# Side-chain replacements in a minibinder for a DUF7008 protein

Target, a DUF7008 domain-containing protein from Actinomycetes (possibly one domain of it): MIALQEELDWQVYRLYDLLADELTAPAEVVPELKLGERAFEIVLARRIAAGEAESEWFVRHRSTPITELPEHWPAEYRAVVEKRIAVIESNRSLALIERPECKRRWSTEG

Starting minibinder, 73 residues: QSIRDFIYPLLRILRFFKRNFSKGEYKKILKKTVSILRRMFPNYSSEDFKSFFEEAKKETDDSELVKELLKLL

Co-folded model of the target and the binder:
């Protein structure tokens, strides 16, 4: 479910022309994702580790921050995630929409 | 992919545009959303879309956004 939501968000960004290129991954290479493994969470974890941000996101969601992509992810999926991270760090609209406060659902789940 | 799974990403991006762009740009994005829905789900009628978004309205804390979209469907 986490991985499906991640792919849908990135598909929508292309549909609304927030991205020039398609940044979804083929279904056969999308791994099961754990809490903390979405692109915005990795960016957040890296910023916290660098002293550039503070957030209660990981405590609130009881998720484990990671700063490196898991080695067991398929290589094609890792490549897509690296591009997502780069876009979050360089594209103003993506930097805003991929903030933790924009990722809260209307319910407390997901 | 089902339309129900697609609704939440759409509502999230609409809220993003509502908060970060001018009223005029946001209204254009609402119309674009209708066009996207019709292209992605060509087998659904306007009544089908309305039914899905009426259901989603119960689950969102921004019912005014959903009401605005429903007016265009």
């Amino acid at each position: 479910m986490i991985a499906l939501q991640e792919e849908l968000d990135w598909q929508v960004y292309r549909l609304y022309d927030l991205l020039a290129d398609e940044l979804t991954a083929p279904a056969e290479v999308v791994p099961e994702l754990k809490l903390g493994e979405r692109a915005f969470e990795i960016v957040l974890a890296r910023r916290i580790a660098a002293g550039e941000a503070e957030s209660e996101w990981f405590v609130r969601h009881r998720s484990t921050p990671i700063t490196e992509l898991p080695e067991h992810w398929p290589a094609e999926y890792r490549a897509v995630v690296e591009k997502r991270i780069a876009v979050i760090e360089s594209n103003r609209s993506l930097a805003l929409i991929e903030r933790p406060e924009c990722k809260r659902r209307w319910s407390t789940e997901g | 992919q089902s339309i129900r799974d697609f609704i939440y990403p759409l509502l999230r991006i609409l809220r993003f545009f509502k908060r970060n762009f001018s009223k005029g740009e946001y209204k254009k994005i609402l119309k674009k959303t209708v066009s996207i829905l019709r292209r992605m789900f060509p087998n659904y009628s306007s009544e089908d879309f309305k039914s899905f978004f009426e259901e989603a309205k119960k689950e969102t804390d921004d019912s005014e956004l959903v009401k605005e979209l429903l007016k265009l469907l």

The site combines helical target residues from Leu4 to Tyr16 and Ser93 to Lys103 with loop residues including Asp17, Leu18 and Trp106. The binder meets it with its first two helices and a loop carrying Thr60 and Asp61. Residues below are the binder's unless assigned to the target.

All structures and binding changes here are computational predictions, not observations. Each step modifies the working design, the best so far, and is compared with it; replacements carry forward only where stated.

## 1. Tyr8 to Gln

This first-helix replacement is computed to be unfavorable. Tyr8 lies against target Arg105 and Trp106, while Gln reaches only the tryptophan. Leu11 and Thr60 lose that residue as Pro9 and Arg12 gain it, and Arg15 nears the like-charged target Arg105. The ring may help seat the binder against this loop.

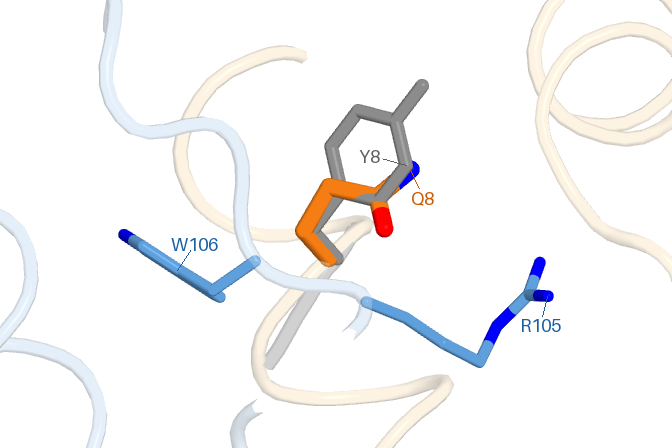
Tyr8 to Gln beside target Arg105 and Trp106, with the old side chain gray, the new one orange and target residues blue. Each close-up shows one of several predicted models, with close polar atoms joined by dashes; the text goes by what most predictions agree on, which may be fewer bonds.

## 2. Arg12 to Asn and Lys32 to Glu

The pair comes out behind in the prediction. In the first helix, Arg12 forms salt bridges with target Asp9 and Glu98 and hydrogen bonds with target Tyr13 and the backbone of target Ile97 and Cys102. Asn trades these for a hydrogen bond to target Trp106. In the second helix, Glu32 loses the lysine's salt bridge to target Asp17. Either loss could be responsible.

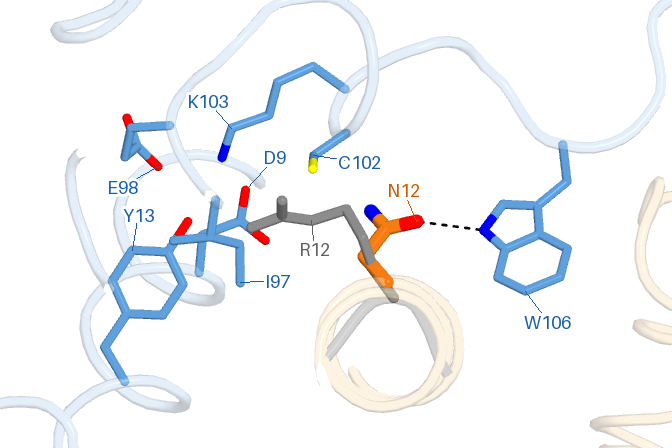
Arg12 to Asn, with target Asp9, Tyr13, Glu98 and Trp106.

## 3. Leu14 to Tyr and Thr60 to Val

Together these are computed to be strongly unfavorable. Leu14 only grazes target Tyr16, and Tyr makes no lasting contact. Val60 lacks the hydroxyl that bonds to target Trp106 and hardly reaches its ring. Nearby first-helix packing also thins, but the contacts do not fully explain so large a drop.

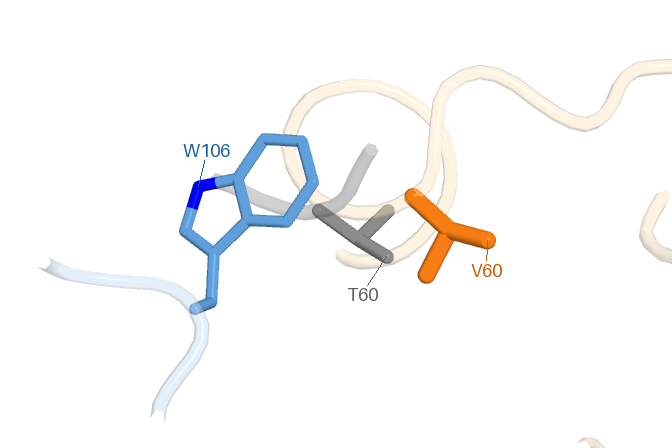
Thr60 to Val beside target Trp106.

## 4. Arg12 to Lys

Lysine comes out far behind in the prediction, and the binder can no longer be placed reliably. Positive charge alone appears insufficient: arginine's longer side chain ends in a flat guanidinium group that can bridge partners in a way an amine cannot.

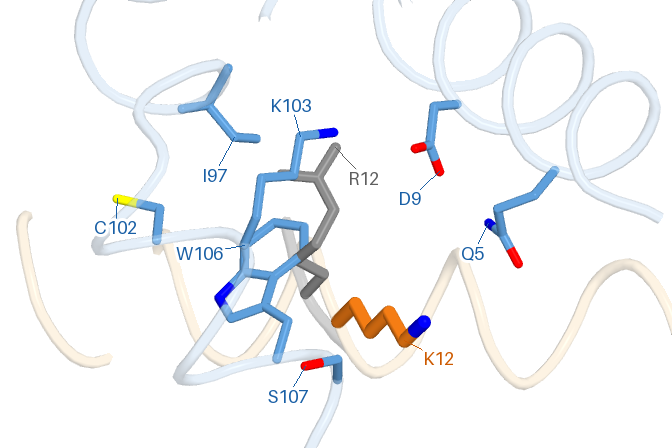
Arg12 to Lys, with target Asp9, Ile97 and Cys102.

## 5. Asp5 to Glu

The replacement is computed to be neutral. Either acid, early in the first helix, just brushes target Leu4 and Leu8. Tyr8 loses target Arg105 and Thr60 its hydrogen bond to target Trp106, suggesting that those losses alone explain neither step 1 nor step 3.

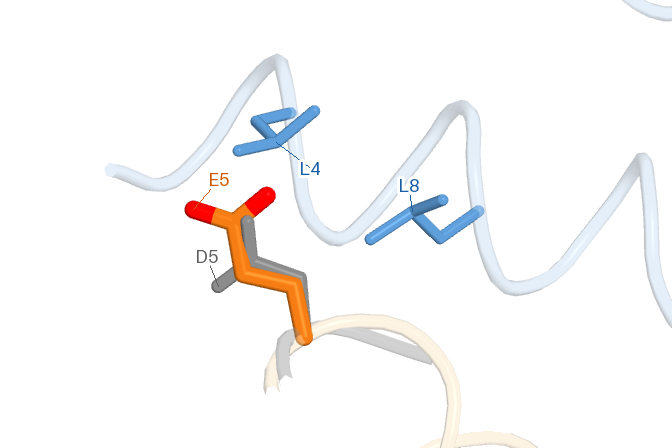
Asp5 to Glu near target Leu4 and Leu8.

## 6. Leu10 to Ile

Isoleucine comes out ahead in the prediction and enters the working design. It touches target Tyr16 less than leucine does, but Asp5, Phe6 and Met40 gain packing against target Leu8, Gln11 and Leu15, respectively. Other contacts lapse, including Phe17 with target Tyr16. Branching nearer the backbone may help indirectly, by adjusting how the helix sits.

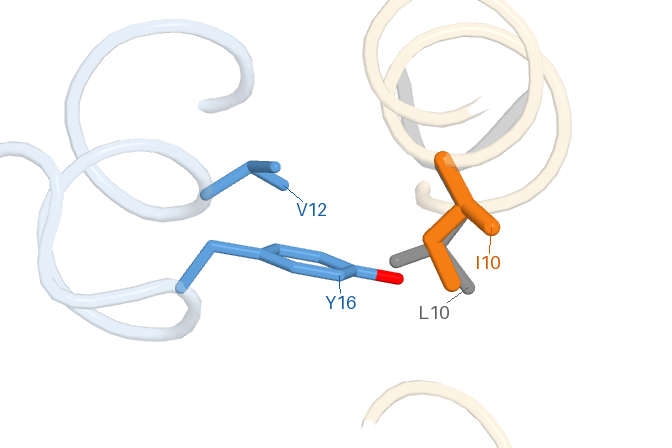
Leu10 to Ile, with target Val12 and Tyr16.

## 7. Ile10 to Ser and Ile13 to Leu

This combination is computed to be highly unfavorable. Ile13 nestles among target Val12, Tyr13, Tyr16 and Ile97; Leu keeps only the tyrosines. Ser10 still skims target Tyr16 but removes hydrophobic bulk. Poorer fit at position 13, weaker support from position 10, or both may be involved.

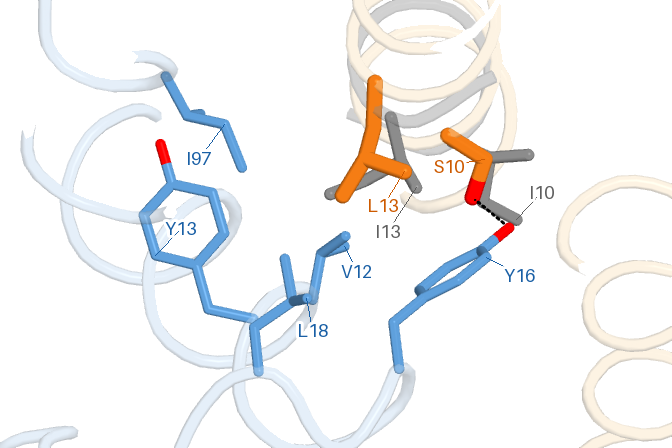
Ile13 to Leu and Ile10 to Ser, with target Val12, Tyr13, Tyr16 and Ile97.

## 8. Phe16 to Leu

The variant falls behind in the prediction. Late in the first helix, Phe16 covers target Ser93, Leu96 and Ile97. Leu misses the serine, and Arg12 loses its bond to the backbone of target Cys102. This patch seems to suit the broader ring.

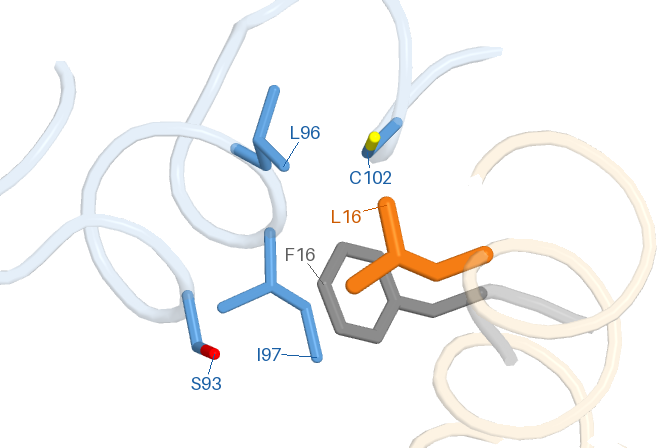
Phe16 to Leu, with target Ser93, Leu96 and Ile97.

## 9. Pro9 to Thr

The prediction comes out about level, so proline stays. Thr keeps this first-helix position's contact with target Val12, meets target Asp9 and hydrogen-bonds to target Gln5. Asp5 and Phe6 lose the packing gained in step 6, which may cancel the benefit.

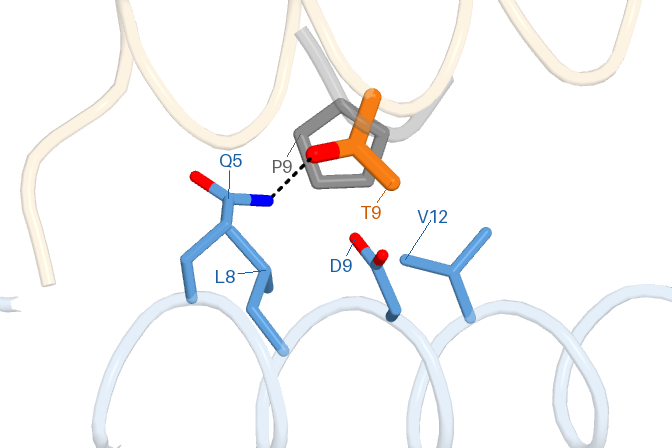
Pro9 to Thr, with target Gln5, Asp9 and Val12.

## 10. Ile29 to Val and Asp61 to Trp

The pair is computed to make little difference. In the second helix, Val29 rests on target Tyr16 as Ile does. Trp61 lies against target Arg105 and Trp106, where Asp has only a glancing contact with the latter. The added contact brings no net gain, though opposing effects could be hidden.

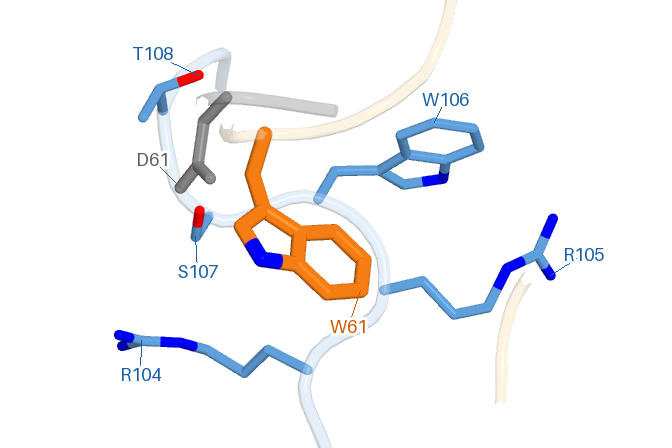
Asp61 to Trp beside target Arg105 and Trp106.

## 11. Phe6 to Ser

Serine is computed to be unfavorable. Phe6 reaches from the first helix across target Leu8, Gln11 and Val12, whereas Ser scarcely meets the leucine. A small polar group probably leaves this largely nonpolar surface uncovered.

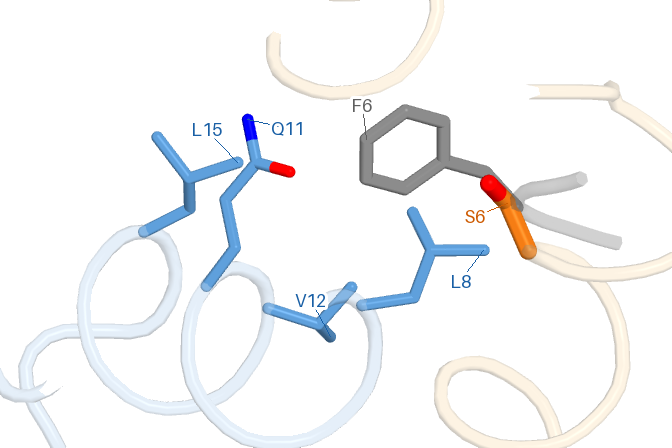
Phe6 to Ser, with target Leu8, Gln11 and Val12.

## 12. Arg12 to Asp and Thr33 to Leu

These come out far behind in the prediction, with no dependable bound arrangement. Asp puts negative charge where Arg12 pairs with target Asp9, and Leu removes the second-helix hydroxyl that bonds to target Tyr16. Their effects cannot be separated here.

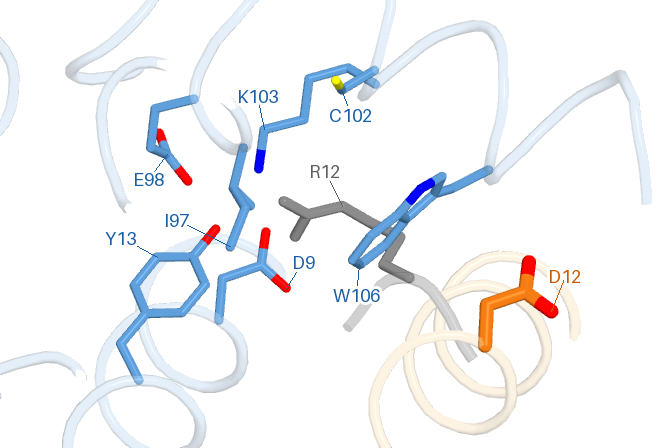
Arg12 to Asp, with target Asp9, Tyr13 and Glu98.

## 13. Thr33 to Met

This replacement alone is computed to be strongly unfavorable, leaving the binder's placement uncertain. Thr33 both touches and hydrogen-bonds to target Tyr16. Methionine lacks the hydroxyl and may be too long for the space.

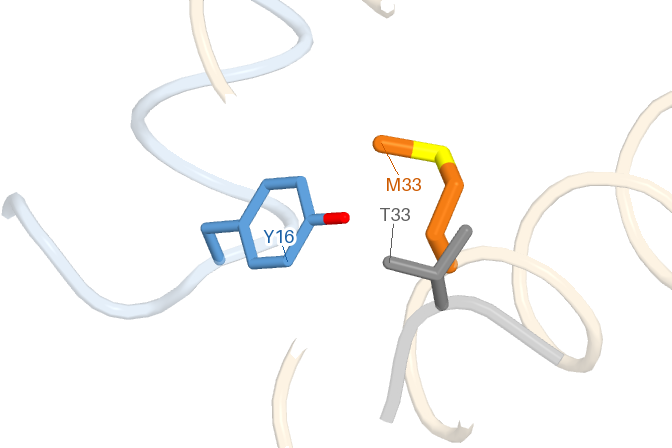
Thr33 to Met beside target Tyr16.

## 14. Arg15 to Met and Phe17 to Ile

In the prediction, this first-helix pair comes out behind. Met15 preserves the arginine's packing against target Trp106, while Ile17 loses the ring's contact with target Leu18. That points toward position 17, although neither replacement is tested alone.

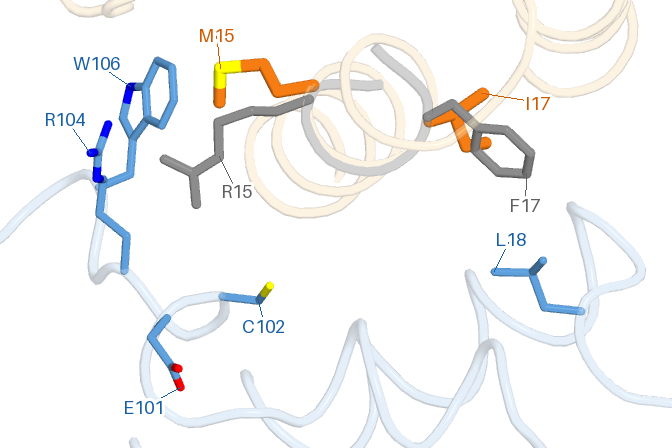
Arg15 to Met and Phe17 to Ile, with target Leu18 and Trp106.

## 15. Asp5 to Glu

With Ile10 present, this replacement is again computed to be neutral. Asp5 now sits against target Leu8, and Glu only grazes target Leu4 and Leu8, so that packing appears to matter little.

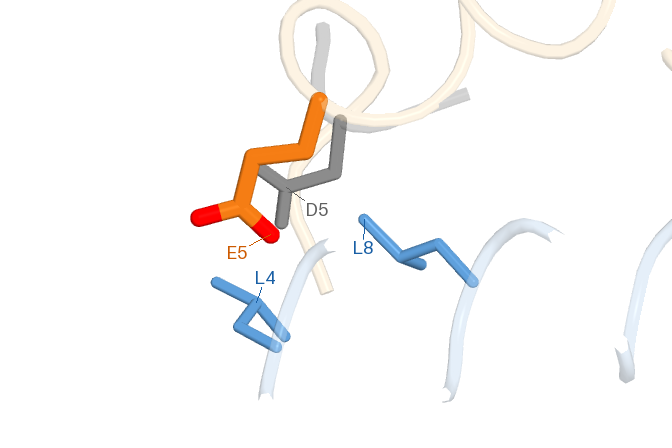
Asp5 to Glu beside target Leu4 and Leu8.

## 16. Ile29 to Met and Lys58 to Tyr

The pair is computed to be favorable, and both join the working design. Met29 retains contact with target Tyr16. In the third helix, Lys58 brushes target Thr108, while Tyr has no stable target partner. Phe16 gains target Leu18 and Phe17 regains target Tyr16, as Asp5 and Met40 lose packing. Better seating of the rings may explain the gain, but neither replacement can be credited alone.

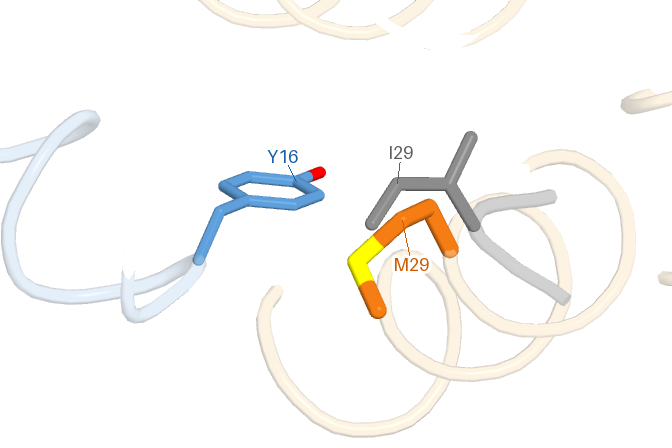
Ile29 to Met beside target Tyr16.

## 17. Ser2 to Ile and Asp5 to Met

The design comes out behind in the prediction. Ile2 adds faint contacts, and Met5 spreads over target Met1, Leu4, Gln5 and Leu8, far more surface than Asp reaches. Arg12 gains a salt bridge to target Glu98 but loses its bonds to the backbone of target Ile97 and Cys102. Extra packing at the edge may come at the center's expense.

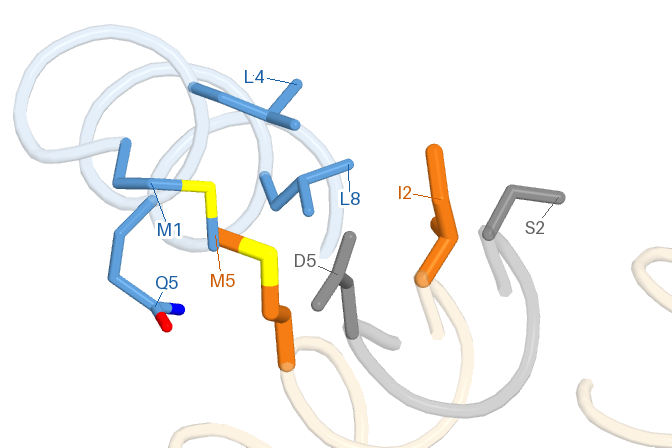
Asp5 to Met and Ser2 to Ile, with target Met1, Leu4, Gln5 and Leu8.

## 18. Pro9 to Thr

On this working design, threonine is computed to be unfavorable. It again bonds to target Gln5 and packs more widely than proline. Unlike in step 9, Arg12 loses its hold on target Tyr13 and the backbone of target Ile97, which may explain the different outcome.

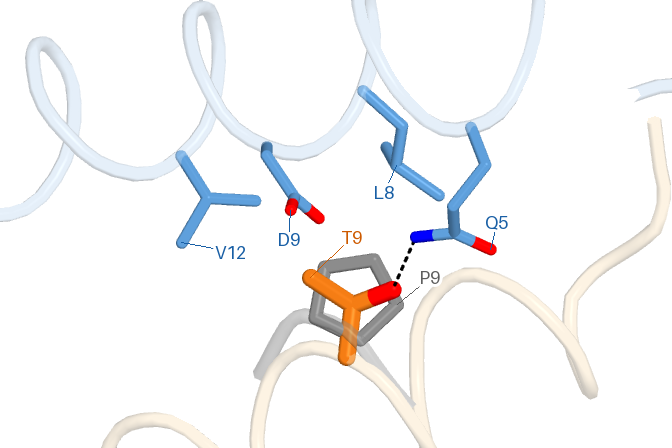
Pro9 to Thr, with target Gln5, Leu8, Asp9 and Val12.

## 19. Arg12 to Glu

Glutamate comes out far behind in the prediction. The arginine's polar network gives way to a slight touch on target Cys102, and Pro9 and Met29 lose their packing. Repulsion from target Asp9 probably compounds the loss of the guanidinium group.

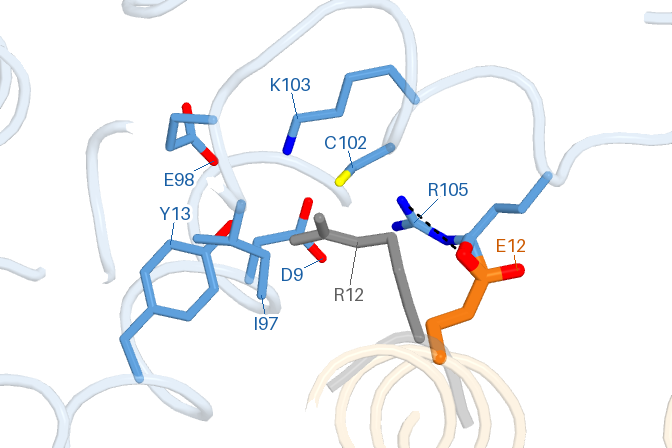
Arg12 to Glu, with target Asp9, Tyr13, Glu98 and Cys102.

## The resulting design and what the target wants

The best design comes from step 16 and carries Leu10 to Ile, Ile29 to Met and Lys58 to Tyr. It comes out far ahead of the start in the prediction, with a confidently modelled interface.

Final sequence: QSIRDFIYPILRILRFFKRNFSKGEYKKMLKKTVSILRRMFPNYSSEDFKSFFEEAKYETDDSELVKELLKLL

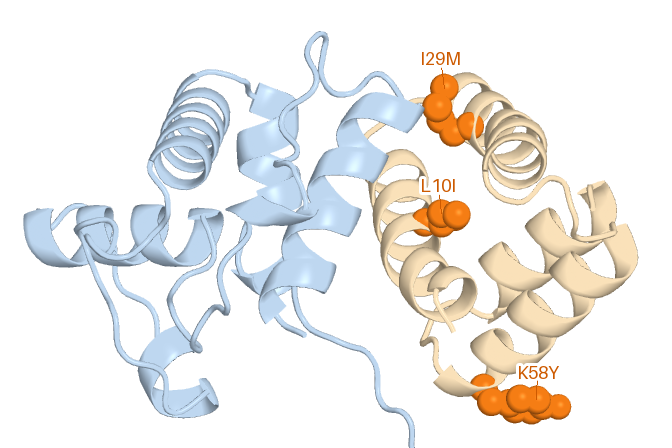
The final complex, with the target pale blue, the binder pale orange and side chains that differ from the start as orange spheres.

The predictions favor arginine at position 12, pairing with target Asp9 and bonding to target Tyr13 and the backbone of target Ile97 and Cys102. Around it they favor aromatic rings at positions 6 and 16, over the target's Leu8–Val12 and Ser93–Ile97 patches, and a small hydroxyl-bearing Thr33 against target Tyr16. Paired replacements give less direct support for branched Ile13, aromatic Phe17, positive Lys32 opposite target Asp17, and Thr60 beside target Trp106.

The predicted gains come with Ile10 and with Met29 plus Tyr58, apparently through adjustments to neighboring packing. The predictions argue against exchanging Arg12 even for lysine, shrinking the interface rings, putting a long side chain at position 33, or adding peripheral contacts that disturb the arginine's hydrogen bonds.